The starting design is an antibody Fv that sits across a helix and neighbouring strands of a bacterial RNA-binding protein.

Starting design: VH: EVKLHQSGAELVNPGASVKISCKAPGYSFTSDPMEWVKQRPGHGLEWIGEIDPEDGKTNYNEKFKDKATFTADTSSNTAYMQLSSLTSDDSAVYYCAKLNTKYWGQGTTVTVSS VL: DIELTQSPSSMYASLGERVTITCKASQDIEKTLNWFQQKPGKSPKTLIYHASKLVDGVPSRFSGSGSGQDYSLIISSLEFEDMGIYYCLQFSEKQYTFGGGTKLELK

Target: MARGPERIGDVLAQLTARRGFAGIRRAGVCEAAWREAAGELAARYSRVGMIRRGKLEVTVANSTLVQELSFQKPALLKALARLLPDERIQDLRFRVGAID

Predicted starting complex, target first:
């Protein structure tokens, strides 16, 4: 669920980091949606990236988790369509990489 | 619906080359590596290798690195495998697949005439 | 390369029988193993991923178990439609390798 910019904290963030404000909020919403869709454990070992050409990029700690999530794609995409309807996510792209 | 569609059967002479195509839906073509698998009659399955269509990076099974060459064309959502210097041992059914998912191509039969 | 040894290479079984097919890896693969079914003239079909997880749409009579080097595919009550060849695949490291296959035929 996108949060409105009228929150007092959002206004203050705009005063100090205006150019990045909308991007920061969208990234947080995507991260929260991913955690809800994939579950807490999978989210701990993964990192949501950008949406490019209808694909949500997700960095994942190891190849075992890549396969786990890939086989769950239908359920994950259904959940993400509900949680992020305006993003029009058509697919997920998983890559192994460092999780900080 | 995501389906992988392969090119048709090939009958080729020893020493020649053949190029097999595998087409995927556009939104999913670059989402996962494309895997290639060999199945000889009466034999099991062998992993030939893979290509990541997003960046063109390949990984080949050492056994096939001098036999197979992978390419991908994102404008047509099609992956290709070229097999070179064909011998009778190359007569087989060849599959494309996205092994991180459940999707397989229908197979392409290559027959090398003796 | 990691070798996968399937046993048996072929077997006969009766309808309703419990069938067990094994796959032994040459090293610990930490459950990074899939099972496939192939019916004559058709492409392989993925049944099990991560050693024990059932792919959506696969009948619940199929199950997988194992860890380390030793893995099993189990059909709790054999149906006529279960005839075919079964393969295991390790994806613990590139180069991926398949087992030799197990042909399951009706007695």
């Amino acid at each position: 669920m996108a949060r409105g910019p009228e929150r007092i904290g959002d206004v203050l963030a705009q005063l100090t980091a205006r150019r990045g404000f909308a991007g920061i909020r969208r990234a947080g919403v995507c991260e929260a949606a991913w955690r809800e869709a994939a579950g807490e454990l999978a989210a701990r070992y993964s990192r949501v990236g950008m949406i490019r050409r209808g694909k949500l990029e997700v960095t994942v700690a190891n190849s075992t988790l890549v396969q786990e999530l890939s086989f769950q794609k239908p359920a994950l995409l259904k959940a993400l369509a509900r949680l992020l309807p305006d993003e029009r996510i058509q697919d997920l792209r998983f890559r192994v990489g460092a999780i900080d | 619906e995501v389906k992988l569609h392969q090119s048709g059967a090939e009958l080729v002479n020893p020493g020649a080359s053949v190029k097999i195509s595998c087409k995927a839906p556009g939104y999913s073509f670059t989402s996962d590596p494309m895997e290639w698998v060999k199945q000889r009659p009466g034999h099991g399955l062998e992993w030939i290798g893979e290509i990541d269509p997003e960046d063109g990076k390949t990984n080949y099974n050492e056994k096939f690195k001098d036999k197979a060459t992978f390419t991908a064309d994102t404008s047509s959502n099609t992956a290709y495998m070229q097999l070179s210097s064909l011998t009778s041992d190359d007569s087989a059914v060849y599959y494309c697949a996205k092994l991180n998912t459940k999707y397989w191509g229908q197979g392409t039969t290559v027959t090398v005439s003796s | 390369d990691i070798e996968l040894t399937q046993s048996p290479s072929s077997m006969y079984a009766s309808l309703g029988e419990r069938v067990t097919i094994t796959c032994k890896a040459s090293q610990d693969i930490e459950k990074t193993l899939n099972w496939f079914q192939q019916k004559p003239g058709k492409s392989p079909k993925t049944l099990i991923y991560h050693a024990s997880k059932l792919v959506d749409g696969v009948p619940s009579r199929f199950s997988g178990s194992g860890s380390g080097q030793d893995y099993s595919l189990i059909i709790s009550s054999l149906e006529f439609e279960d005839m075919g060849i079964y393969y295991c695949l390790q994806f613990s490291e590139k180069q991926y390798t398949f087992g030799g296959g197990t042909k399951l035929e009706l007695k």

Numbering runs sequentially along each chain. All structures and binding effects here are computed, not measured.

Heavy CDR-H1 and CDR-H2 meet the target's strand residues Lys55, Asp91 and Arg93, while the light chain lies against its helix at Thr64, Gln67, Glu68 and Phe71. Binder residues are marked heavy or light; unmarked residues are the target's.

## Three hydroxyl side chains

What do heavy Ser28Thr (CDR-H1), light Thr32Ser (CDR-L1) and light Ser92Arg (CDR-L3) do together? Predicted affinity increases, and all three are kept. Light residue 32 trades packing against Thr64 for a hydrogen bond, and heavy Leu99 gains a backbone hydrogen bond to Gln67. Heavy Thr28 and light Arg92 only graze the target. The new bonds may explain the gain.

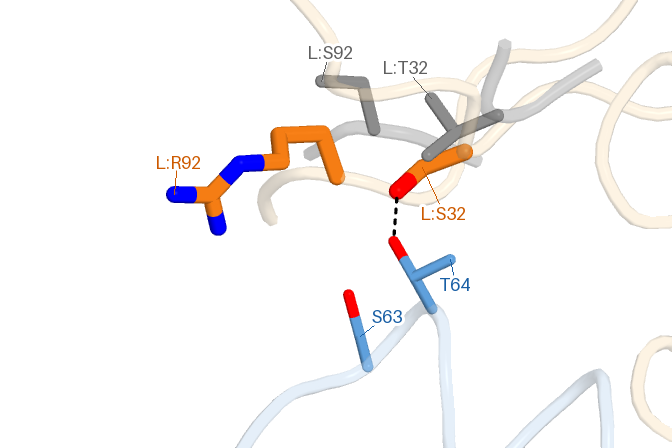
Light Thr32Ser and Ser92Arg near Ser63 and Thr64, with old side chains gray, new ones orange and target residues blue. Each close-up shows one of several predicted models, with close polar atoms joined by dashes; the text goes by what most predictions agree on, which may be fewer bonds.

## Glycine in CDR-H3

Does heavy Leu99Gly matter? Predicted affinity is essentially unchanged, so it is not adopted. Its backbone bond to Gln67 passes to heavy Asn100, and bonds form to Ser70 and Asp91, perhaps compensating.

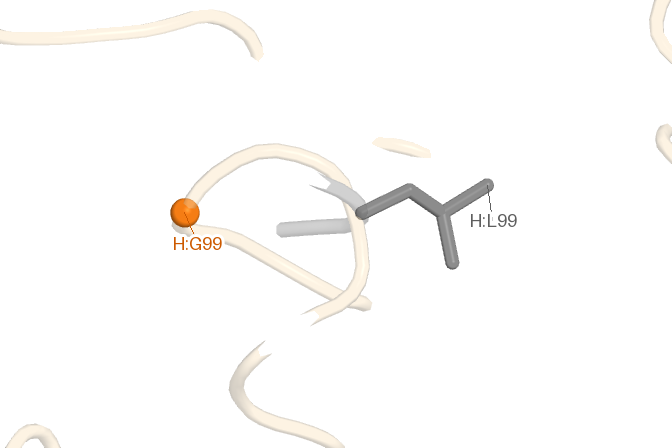
Heavy Leu99Gly, with the old binder laid onto the new pose.

## Isoleucine, proline and glycine

How do heavy Thr30Ile (CDR-H1), heavy Asp52Pro (CDR-H2) and light Arg92Gly fare? The variant badly underperforms in silico, with no reliable placement. Isoleucine lacks the hydroxyl for bonding to Lys55, and proline cannot replace aspartate's salt bridges to Arg93 and Arg95.

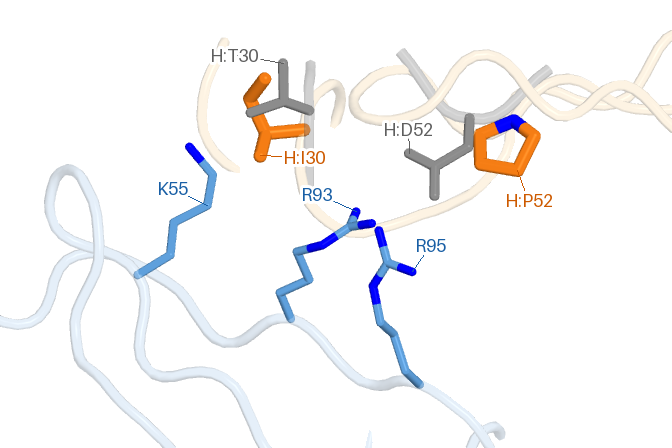
Heavy Thr30Ile and Asp52Pro, overlaid on the earlier pose near Lys55, Arg93 and Arg95.

## Glycine with asparagine

What if heavy Leu99Gly comes with light Val55Asn (CDR-L2)? Predicted affinity increases greatly, and both are carried forward. Since the glycine alone is neutral, the asparagine appears decisive, at least in this pairing. It rests against Phe71 just as valine does, and contacts to Lys73 and Gln67 are both lost, though others form at Gln67 and Asp91, so the size of the gain is unexplained.

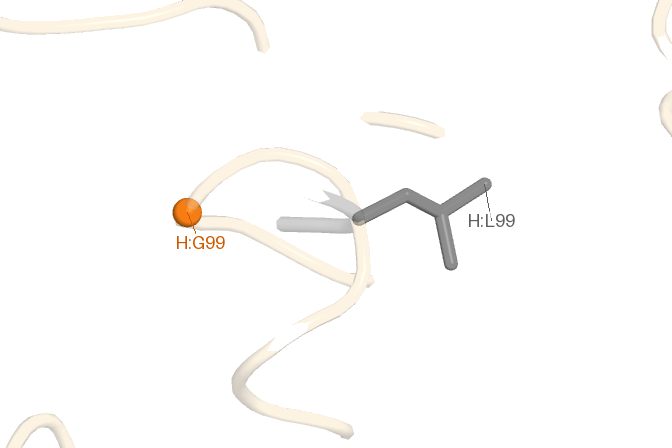
Heavy Leu99Gly in this variant, with the old binder laid onto the new pose.

## Alanine in CDR-H1

Is heavy Thr30Ala tolerated? Predicted affinity holds steady, and threonine stays. The hydrogen bond to Lys55 goes, the backbone bond to Arg93 remains, and heavy Glu54 gains a salt bridge to Arg93. The hydroxyl seems dispensable.

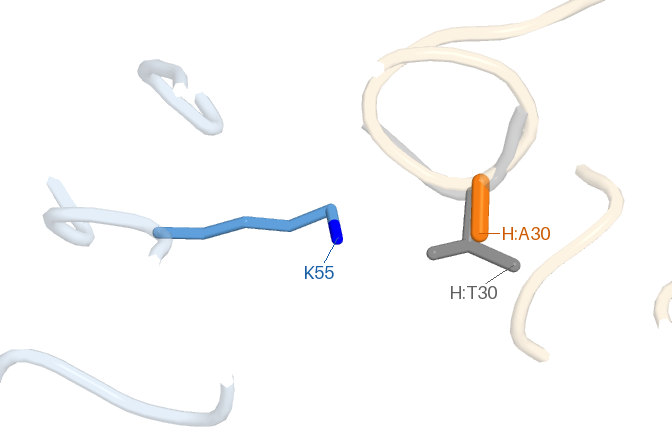
Heavy Thr30Ala beside Lys55.

## Proline and a shorter acid

What about heavy Thr30Pro with heavy Glu54Asp (CDR-H2)? Predicted affinity decreases sharply. Aspartate pairs with Lys55 and Arg93 instead of Arg53, but proline loses both of threonine's hydrogen bonds, and heavy Thr28 releases Asp91. Proline, rigid and lacking a backbone NH, may unsettle the loop.

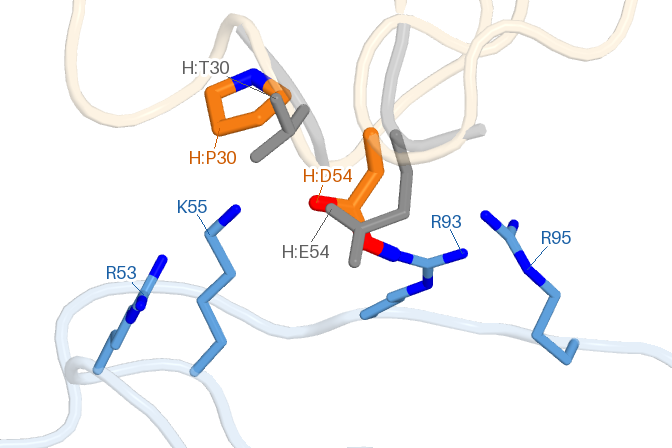
Heavy Glu54Asp and Thr30Pro with Arg53, Lys55, Arg93 and Arg95.

## Three aromatic positions

How does the design take heavy Tyr27Thr (CDR-H1), light Tyr49Phe (framework) and light Phe91Asp (CDR-L3)? It underperforms severely in silico, and its pose is uncertain. Light residue 49 loses its hydroxyl beside Glu68 and Phe71, while a charge replaces the ring lying against Thr64 and Gln67. Burying that charge could be costly.

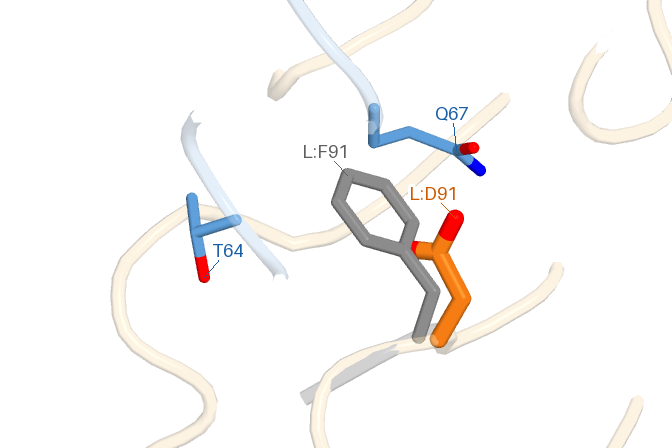
Light Phe91Asp, overlaid on the earlier pose near Thr64 and Gln67.

## Serines and a glutamate

What follows from heavy Ser31Asn (CDR-H1), light Glu30Ala (CDR-L1) and light Arg92Ser? Predicted affinity decreases steeply, with no dependable pose. Both light residues are peripheral, whereas heavy Ser31 fits against Lys55 and hydrogen-bonds to Asp91. Asparagine may be too large there.

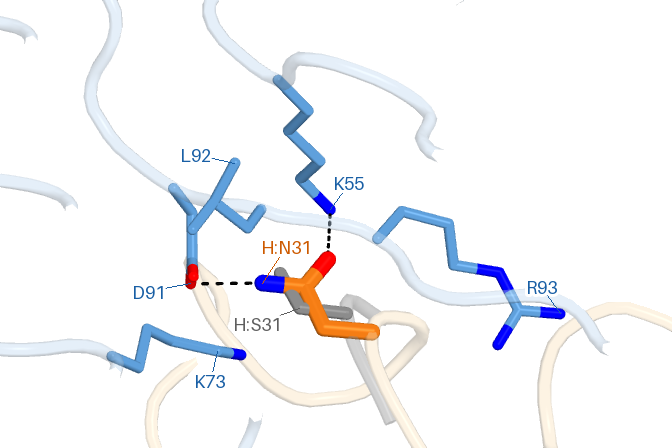
Heavy Ser31Asn among Lys55, Lys73, Asp91 and Arg93.

## Leucine in CDR-L3

What does light Phe91Leu do alone? It outperforms the best design so far in silico and is kept. Packing against Thr64 and Gln67 gives way to a backbone hydrogen bond to Gln67, while heavy Asn100 loses its own. Light His50 now meets Glu68. A smaller hydrophobic side chain may let the light chain settle better.

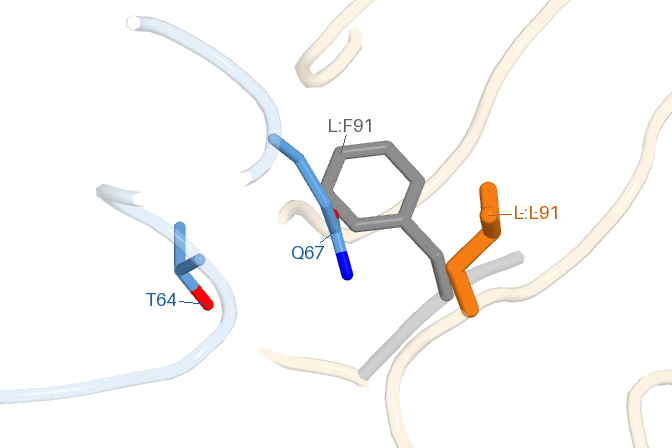
Light Phe91Leu with Thr64 and Gln67.

## Glutamate, isoleucine and leucine

How do heavy Lys102Glu (CDR-H3), light Ser32Ile and light Asn55Leu combine? Predicted affinity decreases drastically, and no convincing complex emerges. The lysine lies along Phe71 and Pro74 and donates a hydrogen bond to the Phe71 backbone, which glutamate's carboxylate cannot do. Isoleucine likewise lacks serine's hydroxyl for Thr64.

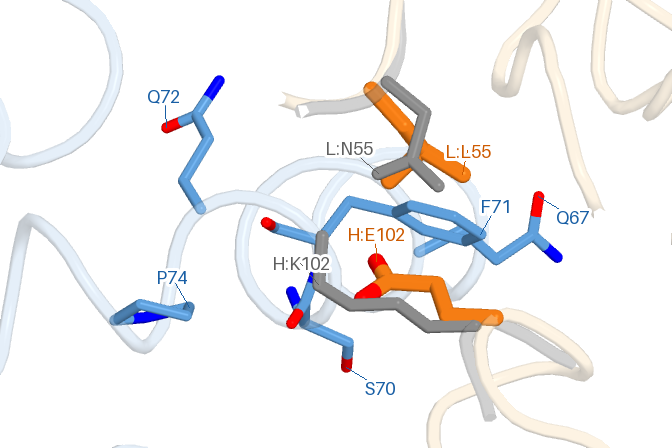
Heavy Lys102Glu and light Asn55Leu, overlaid on the earlier pose near Gln67, Phe71 and Pro74.

## Proline in CDR-H3

Does the loop accept heavy Asn100Pro? Predicted affinity decreases. Proline still touches Gln67 but leaves Ser70. Its constrained backbone may matter more than that lost contact.

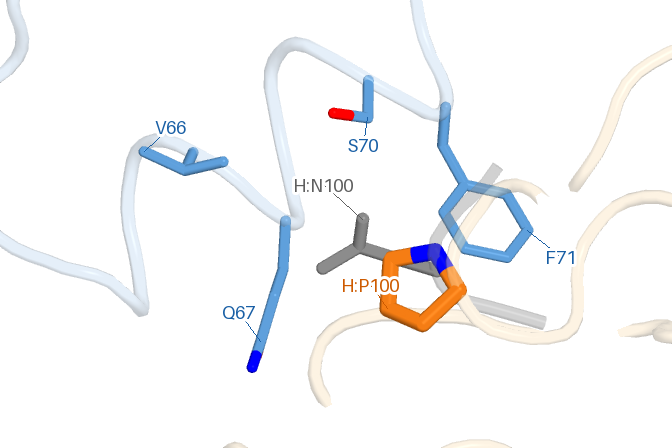
Heavy Asn100Pro with Val66, Gln67, Ser70 and Phe71.

## Glutamine, glycine and glutamate

What comes of heavy Thr30Gln, heavy Thr101Gly (CDR-H3) and light Lys53Glu (CDR-L2)? The variant falls far behind in silico. Both heavy positions keep their contacts, but light residue 53 loses its salt bridge to Glu68. Placing an acid near that acid is the likeliest cause.

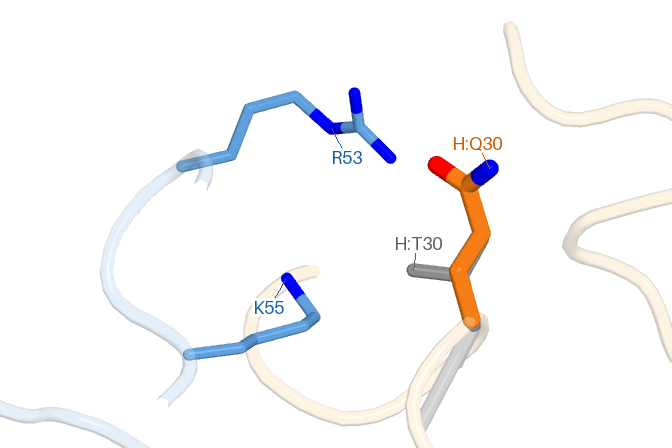
Heavy Thr30Gln near Arg53 and Lys55.

## Two rings

Is there room for heavy Thr30Trp and Lys102Phe? Predicted affinity decreases markedly, leaving the pose unresolved. Tryptophan may crowd the strands near Arg93, and phenylalanine cannot supply lysine's hydrogen bond to the Phe71 backbone.

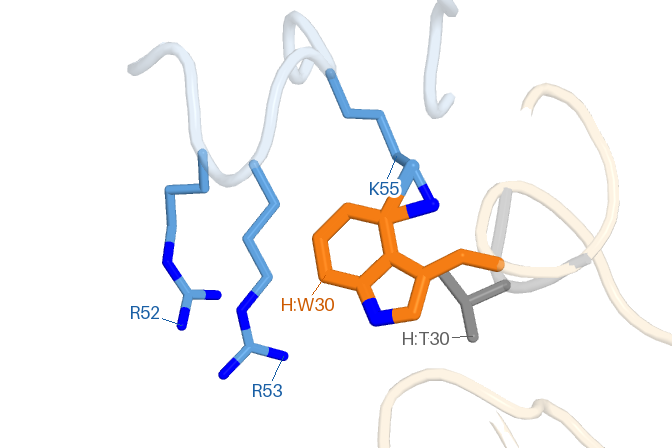
Heavy Thr30Trp near Arg52, Arg53 and Lys55.

## Tyrosine, alanine and tryptophan

What happens with heavy Glu54Tyr, heavy Asn100Ala and light Tyr96Trp (CDR-L3)? The variant outperforms the best design so far in silico, and all three are retained. Tyrosine gives up a salt bridge but still lies against Arg93, where a ring could favor a cation–π interaction. Alanine keeps Gln67 while leaving Ser70, tryptophan just reaches Gln67, and heavy Ser31 gains a hydrogen bond to Lys55. Individual contributions cannot be separated.

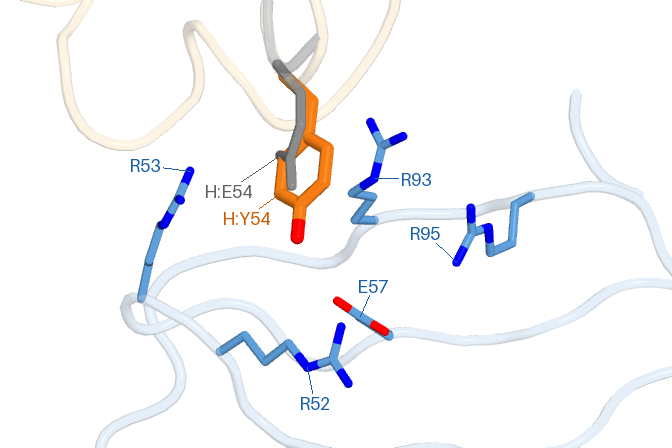
Heavy Glu54Tyr with Arg53, Glu57, Arg93 and Arg95.

## Added positive charge

How do heavy Thr30Asn, Ser31Arg and Asp52Lys behave? Predicted affinity decreases strongly. The binder shifts to another pose, with heavy Arg31 against Ala37, and all three positions lose their bonds to Lys55, Asp91 or Arg93. The largely basic strand surface probably repels the new charges.

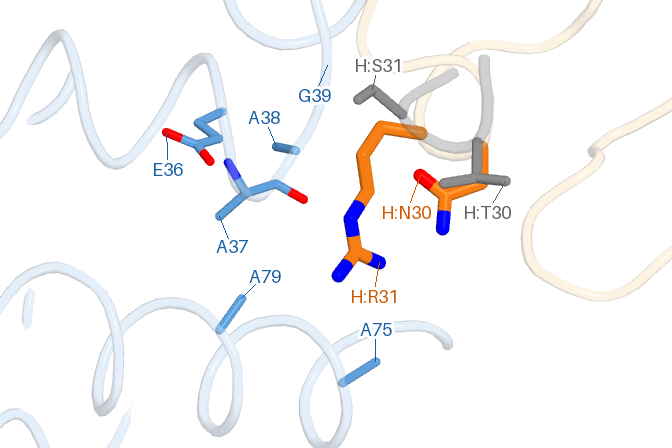
Heavy Ser31Arg and Thr30Asn near Glu36, Ala37 and Ala38, with the old binder laid onto the new pose.

## Three larger side chains

What is the effect of heavy Gly26Ala (CDR-H1), heavy Lys102Arg and light Ser32Glu? The variant underperforms by a wide margin in silico. Yet alanine still skims Lys55, arginine preserves lysine's contacts, and glutamate hydrogen-bonds to Ser63, Thr64 and Gln67. The contacts do not explain the loss.

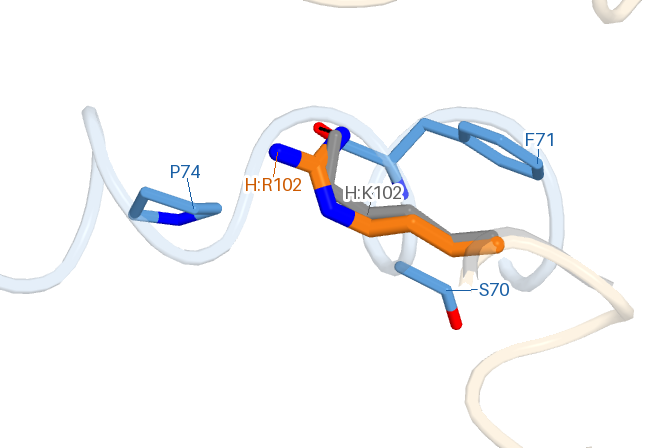
Heavy Lys102Arg with Ser70, Phe71 and Pro74.

## Two serines and a lysine

What do heavy Ser31Pro, heavy Lys102Glu and light Ser32Gly bring? Predicted affinity decreases steeply, without a trustworthy pose. The mutations remove side chains that hydrogen-bond to Lys55, Asp91, Phe71 and Thr64, plausibly loosening both parts of the interface.

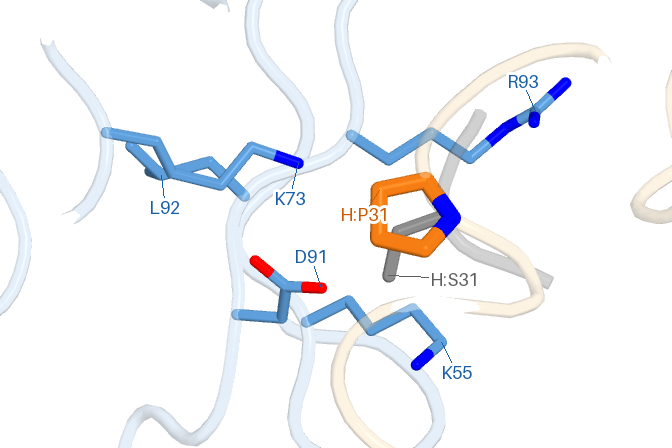
Heavy Ser31Pro, overlaid on the earlier pose near Lys55, Asp91 and Arg93.

## What the predictions favor

The best design overall carries heavy Ser28Thr, Glu54Tyr, Leu99Gly and Asn100Ala, and light Thr32Ser, Val55Asn, Phe91Leu, Ser92Arg and Tyr96Trp. It far outperforms the start in silico, with a confidently modelled interface.

Final design: VH: EVKLHQSGAELVNPGASVKISCKAPGYTFTSDPMEWVKQRPGHGLEWIGEIDPYDGKTNYNEKFKDKATFTADTSSNTAYMQLSSLTSDDSAVYYCAKGATKYWGQGTTVTVSS VL: DIELTQSPSSMYASLGERVTITCKASQDIEKSLNWFQQKPGKSPKTLIYHASKLNDGVPSRFSGSGSGQDYSLIISSLEFEDMGIYYCLQLREKQWTFGGGTKLELK

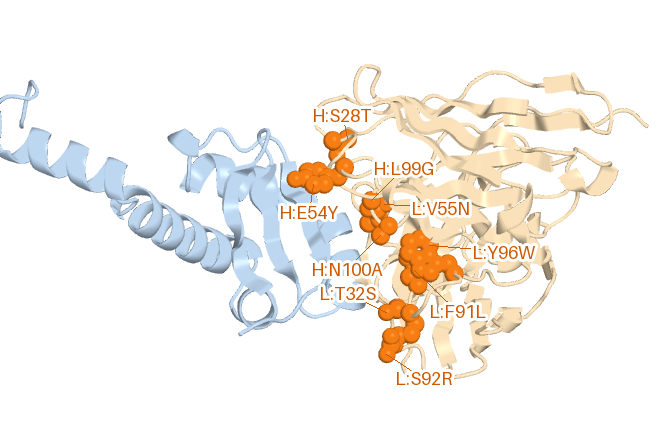
The final complex, with the target pale blue, the binder pale orange and side chains that differ from the start as orange spheres.

On the strands, the predictions favor small hydroxyl side chains at heavy 28 and 31 for Asp91 and Lys55, and heavy Asp52 and Tyr54 for Arg93. Heavy 30 bonds through its backbone, and either threonine or alanine serves.

On the helix, they favor light Ser32 at Thr64, compact light Leu91 and heavy Ala100 at Gln67, and positive light Lys53 opposite Glu68. Phe71 is surrounded by light Thr46, Tyr49 and Asn55 and by heavy Lys102, which also bonds to its backbone. Light Asn55 is supported in combination with heavy Gly99.

Avoid proline at heavy 100. Less certainly, because these mutations come in groups, avoid proline or bulk at heavy 30 and 31, positive charge facing the basic strands, acids at light 32, 53 and 91, and replacing heavy Lys102. Extra hydrogen bonds alone do not guarantee higher predicted affinity.